The target is a bacterial DUF302 domain-containing protein, or possibly a single domain of it. Its site is a largely hydrophobic stretch of beta strand, with backbone groups available for hydrogen bonding and a helix close by.

Target sequence: MKCGLKKKVTLPFAQSIANIKKELSNEGFLVLTEFNMRAILKDALGVEFESYILLGVLNPAFTHRILISQKEAGIFLPIQIAIYEEFGEIWVCSELASDSMGGAENPQLADIAAEMDISIGRAMERV

Starting binder, a 63-residue minibinder: LRVTLLESSYEDRKVSARFRVSGERGAADVRSSAFIPSRDAADVYLALAEAYSYRFFRKNGIL

All structures and binding effects here are model predictions, so experiments could show something different.

At the outset, the binder's third strand runs along the target's strand, with binder Arg31 and Ser32 hydrogen bonding to the backbone of target Glu34 and Leu32, respectively. The binder's helix lays Tyr45, Ala49, Tyr52, Phe56 and Phe57 across a patch centred on target Leu32 and Phe35. This design is the first baseline.

## Mutant 1: third strand

With A28V+S32V+F35D, predicted affinity is lower, and the baseline stays. Beforehand, binder Ala28 rests on target Ile40, Ser32 bonds to the backbone of target Leu32, and binder Phe35 grazes target Leu30. The mutant cannot be placed reliably, so its contacts are unknown. Valine lacks serine's hydroxyl, which may matter, but no single change can be blamed.

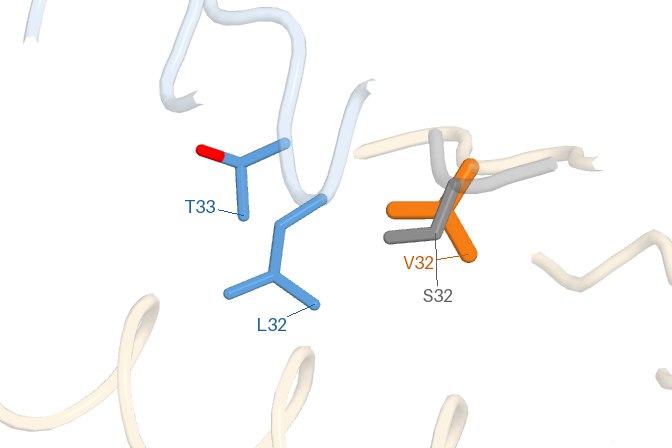
S32V beside target Leu32 and Thr33, with the old side chain in gray, the new one in orange and target residues in blue. Each close-up shows one of several predicted models, with close polar atoms joined by dashes; the description keeps to bonds found in a majority of the models.

## Mutant 2: strand and helix

R31V+S33R+F57Y makes the modelled interaction much weaker. In the baseline, binder Arg31 pairs backbones with target Glu34, Ser33 brushes target Val31, and Phe57 sits against target Phe35 and Ile40. No dependable arrangement emerges for the mutant. A tyrosine hydroxyl could be costly to bury among those nonpolar residues, though the strand changes may contribute too.

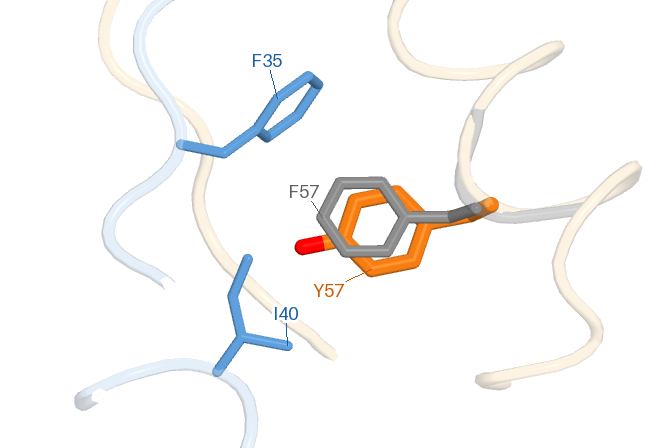
F57Y with target Phe35 and Ile40.

## Mutant 3: position 34

A34I decreases predicted affinity. The alanine, on the binder's third strand, contacts target Leu30, and isoleucine reaches target Leu32 as well. Binder Ser53 gains contact with target Phe35, but Tyr45 loses its bond to target Val31 and Tyr52 leaves target Leu32. The branched side chain seems to crowd the binder's helix, even though its chemistry suits the leucines.

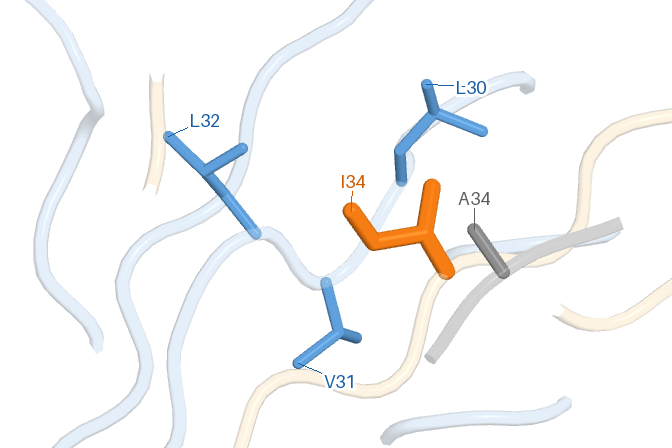
A34I next to target Leu30, Val31 and Leu32.

## Mutant 4: a serine and two rings

The S32T+Y45R+F56I mutant is far less likely to bind, by the model. It alters the binder serine that bonds to target Leu32 and removes the rings covering target Leu32, Phe35 and Leu54. Its position on the target is uncertain. Putting a charge and a smaller side chain against this hydrophobic surface is a plausible cause.

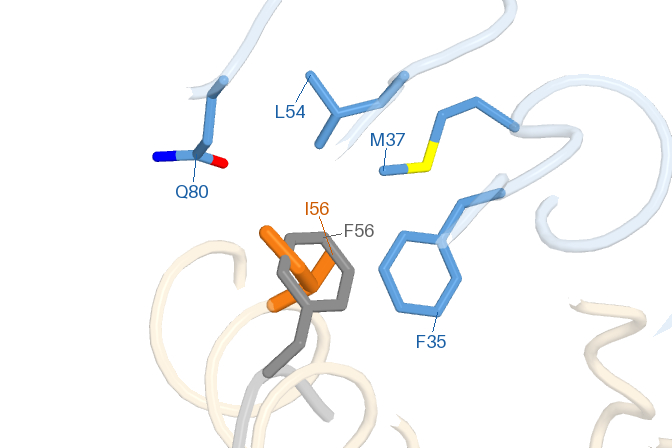
F56I among target Phe35, Met37, Leu54 and Gln80.

## Mutant 5: position 45

Y45F increases predicted affinity. Removing the hydroxyl from this helix residue ends its bond to the backbone of target Val31, while the ring keeps target Leu32 and adds Leu30. Binder Ser33 now pairs backbones with target Val31, Ala27 bonds through its backbone to target Asp43, and Ser53 meets target Phe35. The hydroxyl may have been competing with strand pairing at target Val31. This mutant becomes the baseline.

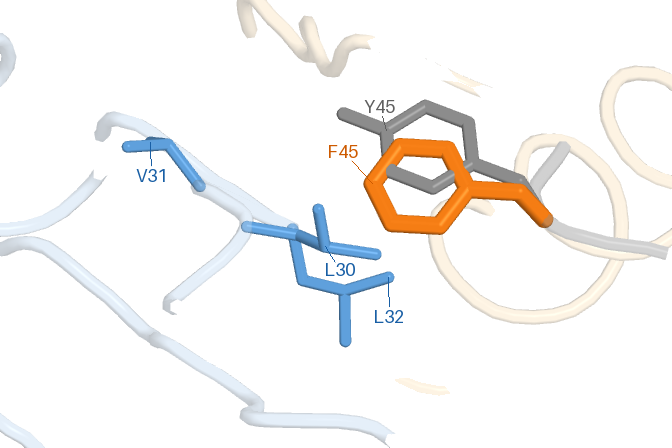
Y45F alongside target Leu30, Val31 and Leu32.

## Mutant 6: positions 14, 35 and 40

With K14F+F35D+D40E, the modelled interaction gets stronger, and all three changes carry forward. Binder Phe35 only skims target Ser25 and Leu30, whereas aspartate hydrogen bonds to Ser25, a natural partner for a carboxylate. Binder positions 14, on the second strand, and 40, on the helix, have no lasting target contact before or after. The new bond may help, but its effect is not isolated.

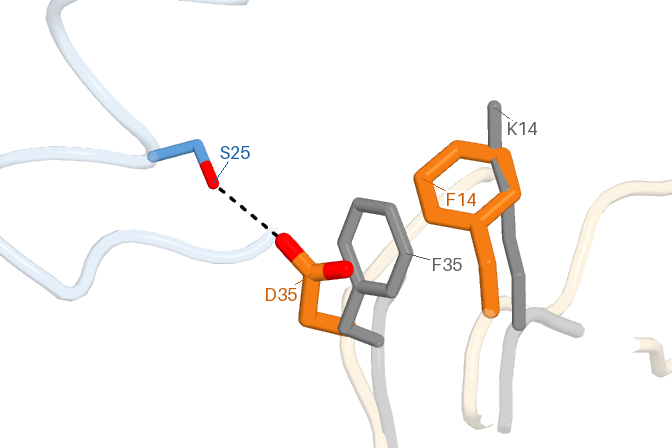
F35D and K14F, shown with target Ser25.

## Mutant 7: helix and loop

Predicted affinity is higher for V44A+K59R+G61P, which becomes the baseline. None of these positions holds a target contact in either form. Elsewhere, binder Ile36 settles on target Leu30, Phe45 on target Val31 and Ile62 on target Leu45, while Arg25 leaves target Ala44 and Ser53 eases off target Phe35. Proline might stiffen the loop carrying Ile62, although the contacts cannot say which change is responsible.

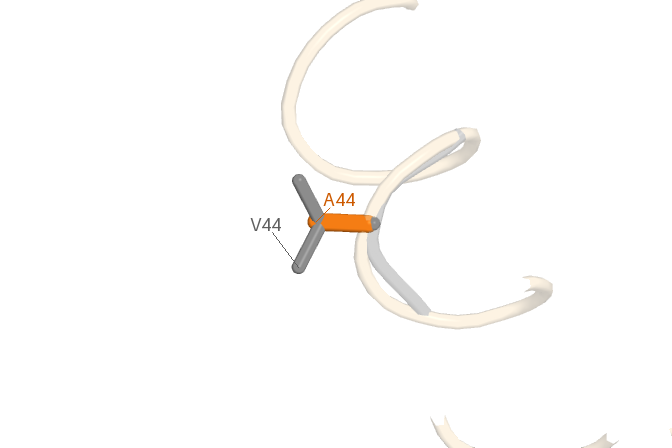
V44A, with no target residue near enough to draw.

## Mutant 8: positions 27, 32 and 57

A27K+S32Y+F57L sharply decreases predicted affinity. In the baseline, binder Ala27 bonds to target Asp43, Ser32 bonds to target Leu32, and Phe57 covers target Phe35 and Ile40. The model finds no convincing fit for the mutant. Tyrosine may be too large where the strands meet, and leucine may fill the phenylalanine's space poorly.

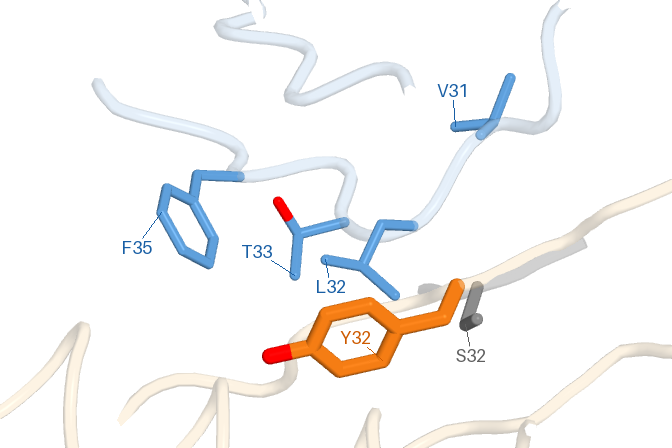
S32Y, laid onto the baseline's pose, with target Val31, Leu32, Thr33 and Phe35.

## Mutant 9: strand, helix and loop

The modelled interaction gets much weaker with D35E+F57W+I62H. Binder Glu35 lacks the bond to target Ser25, Trp57 keeps target Ile40 but loses Phe35, and His62 gives up isoleucine's hold on target Ile40, Leu41 and Leu45. Binder Ala27, Ala49 and Tyr52 also lose contacts, while Arg55 and Phe56 gain some. Poorer hydrophobic packing, from a bulkier ring and a more polar loop residue, is a likely explanation.

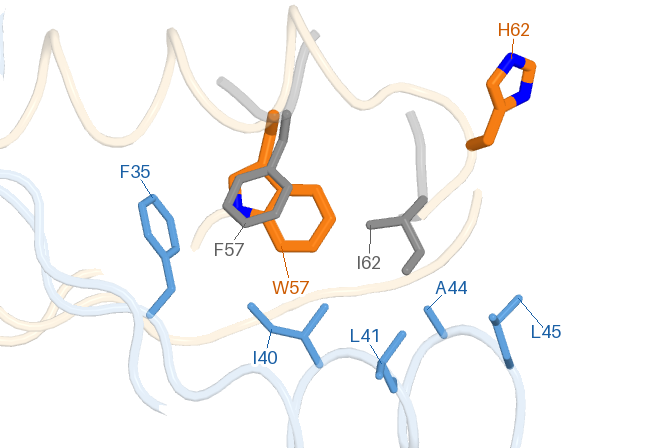
I62H and F57W with target Phe35, Ile40, Leu41, Ala44 and Leu45.

## Mutant 10: alternating strand positions

R31I+S33F+D35E leaves predicted affinity about the same, so the baseline stands. Binder Ile31 and Phe33 preserve the backbone bonds to target Glu34 and Val31, which probably explains why such different side chains are tolerated. Binder Glu35 loses the bond to target Ser25, and Ile36 comes off target Leu30, suggesting that neither contact is essential.

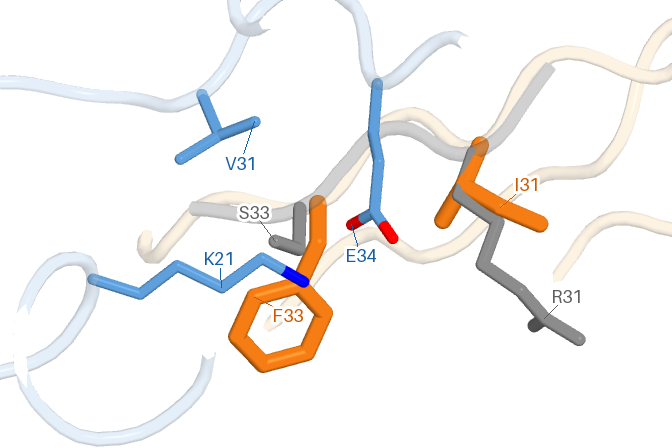
R31I and S33F near target Lys21, Val31 and Glu34.

## Mutant 11: positions 31, 34 and 52

By the model, R31Y+A34G+Y52F is about as likely to bind as the baseline, and it is not kept. Binder Tyr31 retains arginine's contacts with target Glu34, while Gly34 scarcely reaches target Leu30. Binder Phe52 stays on target Leu32 and Pro78 but loses Thr33 and Phe35. New packing by binder Phe56 on target Met37 and Ile62 on target Ala44 may compensate.

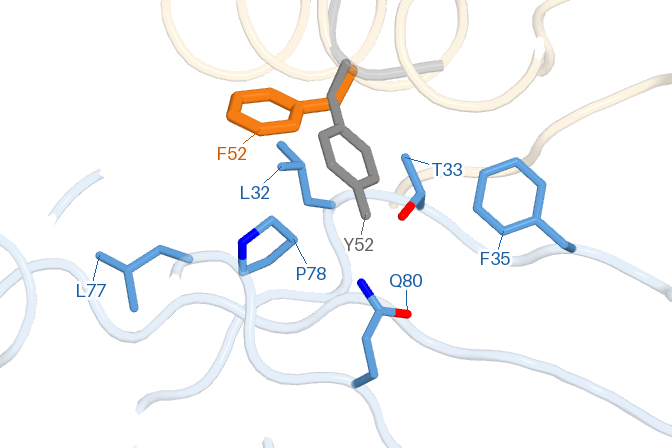
Y52F with target residues including Leu32, Thr33, Phe35 and Pro78.

## Mutant 12: position 45 again

Predicted affinity is lower with F45Y. The restored tyrosine lies against target Leu30 and Leu32 and bonds to the backbone of Val31 and Leu32. Binder Ser53 and Arg55 gain contacts, but Arg31 loses its packing on target Glu34, Asp35 its bond to target Ser25, and Ile36 its contact with target Leu30. A hydroxyl must shed water to enter an interface, and here its bonds apparently do not repay that cost and the accompanying shifts.

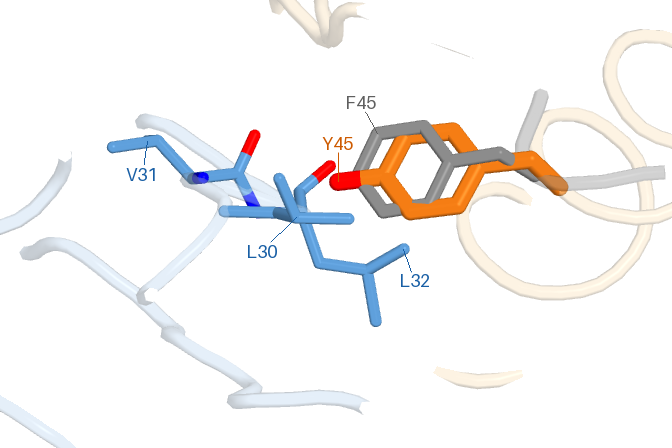
F45Y against target Leu30, Val31 and Leu32.

## Mutant 13: position 27

A27S has little effect on the modelled interaction and is not carried forward. This strand residue keeps its backbone bond to target Asp43 and adds another through the serine hydroxyl. Such a bond may simply replace those both groups would make with water.

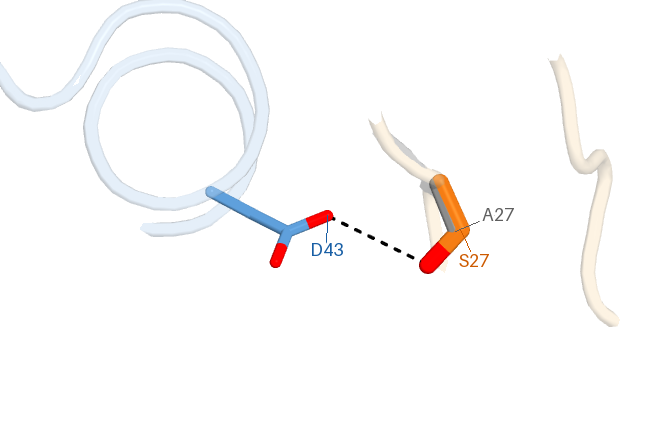
A27S beside target Asp43.

## Mutant 14: along the helix

For S53R+F56N+F57W, predicted affinity is far lower. Binder Ser53 lightly touches target Thr33 and Phe35 in the baseline, while Phe56 and Phe57 cover target Phe35, Leu54 and Ile40. The mutant has no trustworthy placement. Charged arginine and polar asparagine seem ill suited to this nonpolar patch, and tryptophan again appears in a large loss without being tested alone.

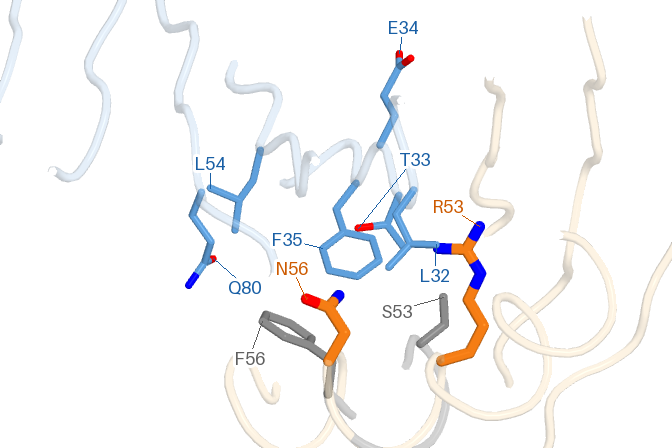
F56N and S53R, overlaid on the baseline's pose, near target Thr33, Phe35, Leu54 and Gln80.

## Mutant 15: positions 34, 45 and 53

A34F+F45R+S53R makes binding much less likely, by the model. Binder Ala34 and Phe45 share target Leu30 in the baseline, Phe45 also covers target Val31 and Leu32, and Ser53 sits at the edge of target Phe35. The new contacts cannot be assigned with confidence. Crowding at position 34 and charges facing hydrophobic residues could each contribute.

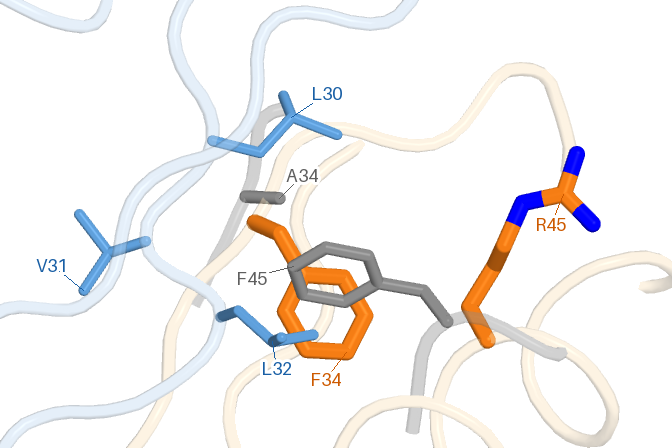
F45R and A34F, placed on the baseline's pose, with target Leu30, Val31 and Leu32.

## Mutant 16: position 43

Predicted affinity holds roughly steady with D43R, and the baseline remains. This binder helix position makes no persistent target contact with either charge. Contacts shift elsewhere without evident net effect: binder Ala27 loses target Asp43, Tyr52 loses target Thr33, Arg55 bonds to target Leu77, and Ile62 trades target Ile40 for Ala44.

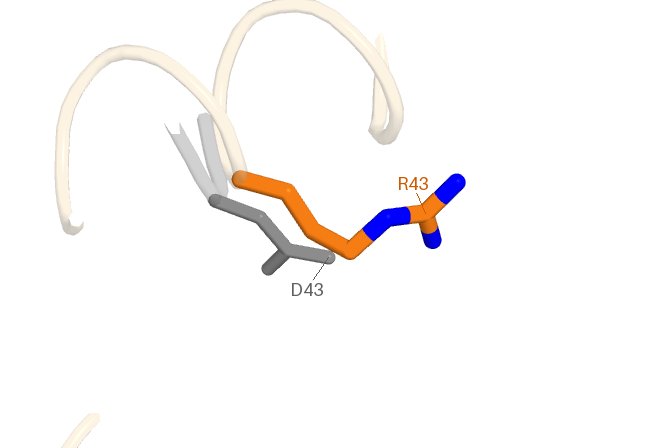
D43R on the binder, with no target residue close enough to show.

## Mutant 17: positions 33, 48 and 62

S33W+L48I+I62F leaves the modelled interaction about as strong as before and is not adopted. Binder Trp33 keeps the backbone bond to target Val31 and adds packing on target Lys21, Lys22 and Ser25. Binder Ile48, like leucine, contacts target Leu32. Binder Phe62 keeps target Ile40 and Leu41, exchanging Leu45 for Met37 and Ala44. Bonds to target Asp43 and Ser25 disappear, perhaps offsetting the added packing.

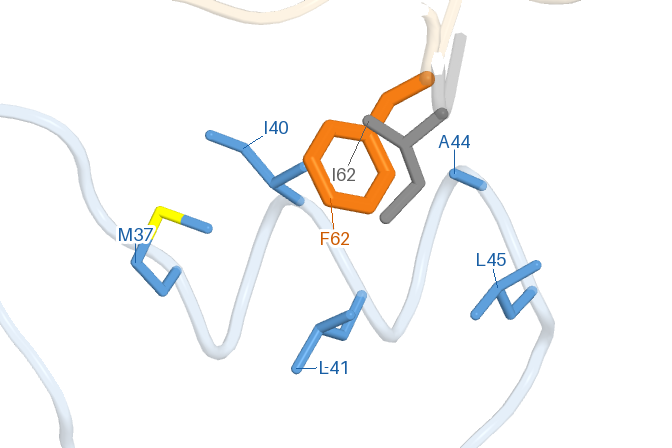
I62F among target Met37, Ile40, Leu41, Ala44 and Leu45.

## Mutant 18: position 8

With S8A, predicted affinity is essentially unchanged, so serine stays. Neither residue at this position on the binder's first strand engages the target steadily. Binder Phe45 loses contact with target Val31 at no apparent cost.

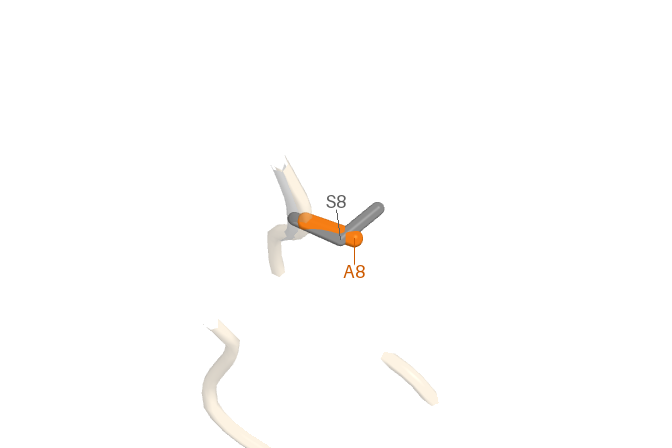
S8A, with no target residue within drawing range.

## Mutant 19: position 13

R13G is neither clearly more nor less likely to bind, by the model, and the baseline is retained. This binder loop position has no stable target contact as arginine or glycine, which fits the neutral result.

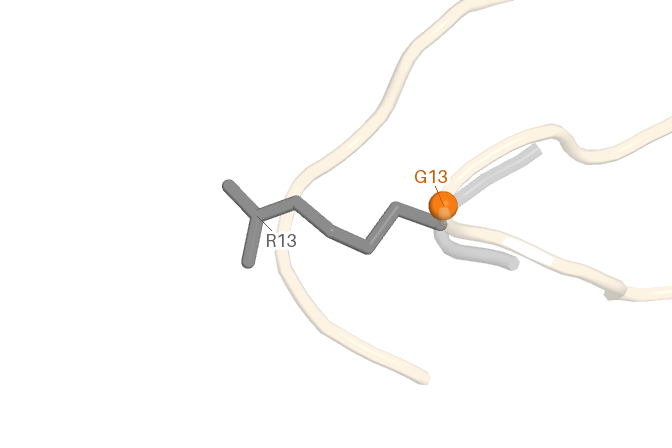
R13G, too far from the target for any of its residues to be drawn.

## The resulting design

The best design is mutant 7, which carries K14F+F35D+D40E+V44A+Y45F+K59R+G61P relative to the start. Its predicted affinity is far higher than the starting binder's, and its interface is modelled with confidence.

Final sequence: LRVTLLESSYEDRFVSARFRVSGERGAADVRSSADIPSREAADAFLALAEAYSYRFFRRNPIL

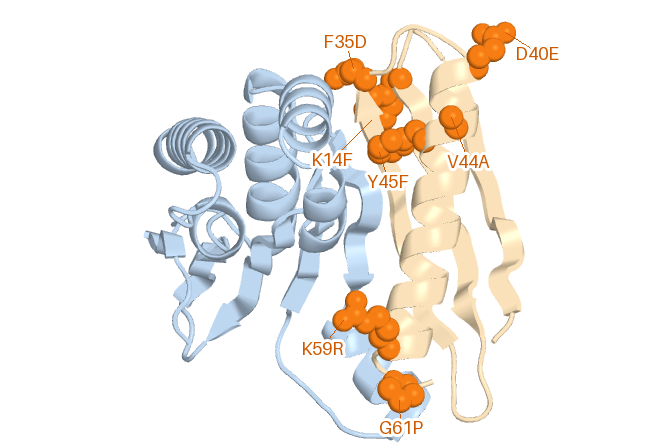
The whole final complex, with the target in pale blue, the binder in pale orange and side chains that differ from the start as orange spheres.

## What the predictions favor

The predictions favor a binder strand that pairs with the backbone of target Val31 and Glu34. Binder positions 31 and 33 make those bonds and accept several side chains. Serine is the safest choice at binder position 32, although its replacements all come with other changes, and position 34 does best when small. Hydrogen bonds to target Ser25 and Asp43 appear optional.

Beside the strand, the model prefers hydrophobic cover. At binder position 45, phenylalanine over target Leu30, Val31 and Leu32 is the best-supported preference, beating tyrosine in both directions. Evidence from combined changes also favors an aromatic ring at binder position 52, phenylalanines at 56 and 57 around target Phe35, and isoleucine or phenylalanine at 62 against target Ile40 and Leu41. The choices to avoid, by these predictions, are bulk at binder position 34 and a hydroxyl at 45, and less certainly arginine at 45 or 53, polar residues at 56 or 62, and replacing Phe57.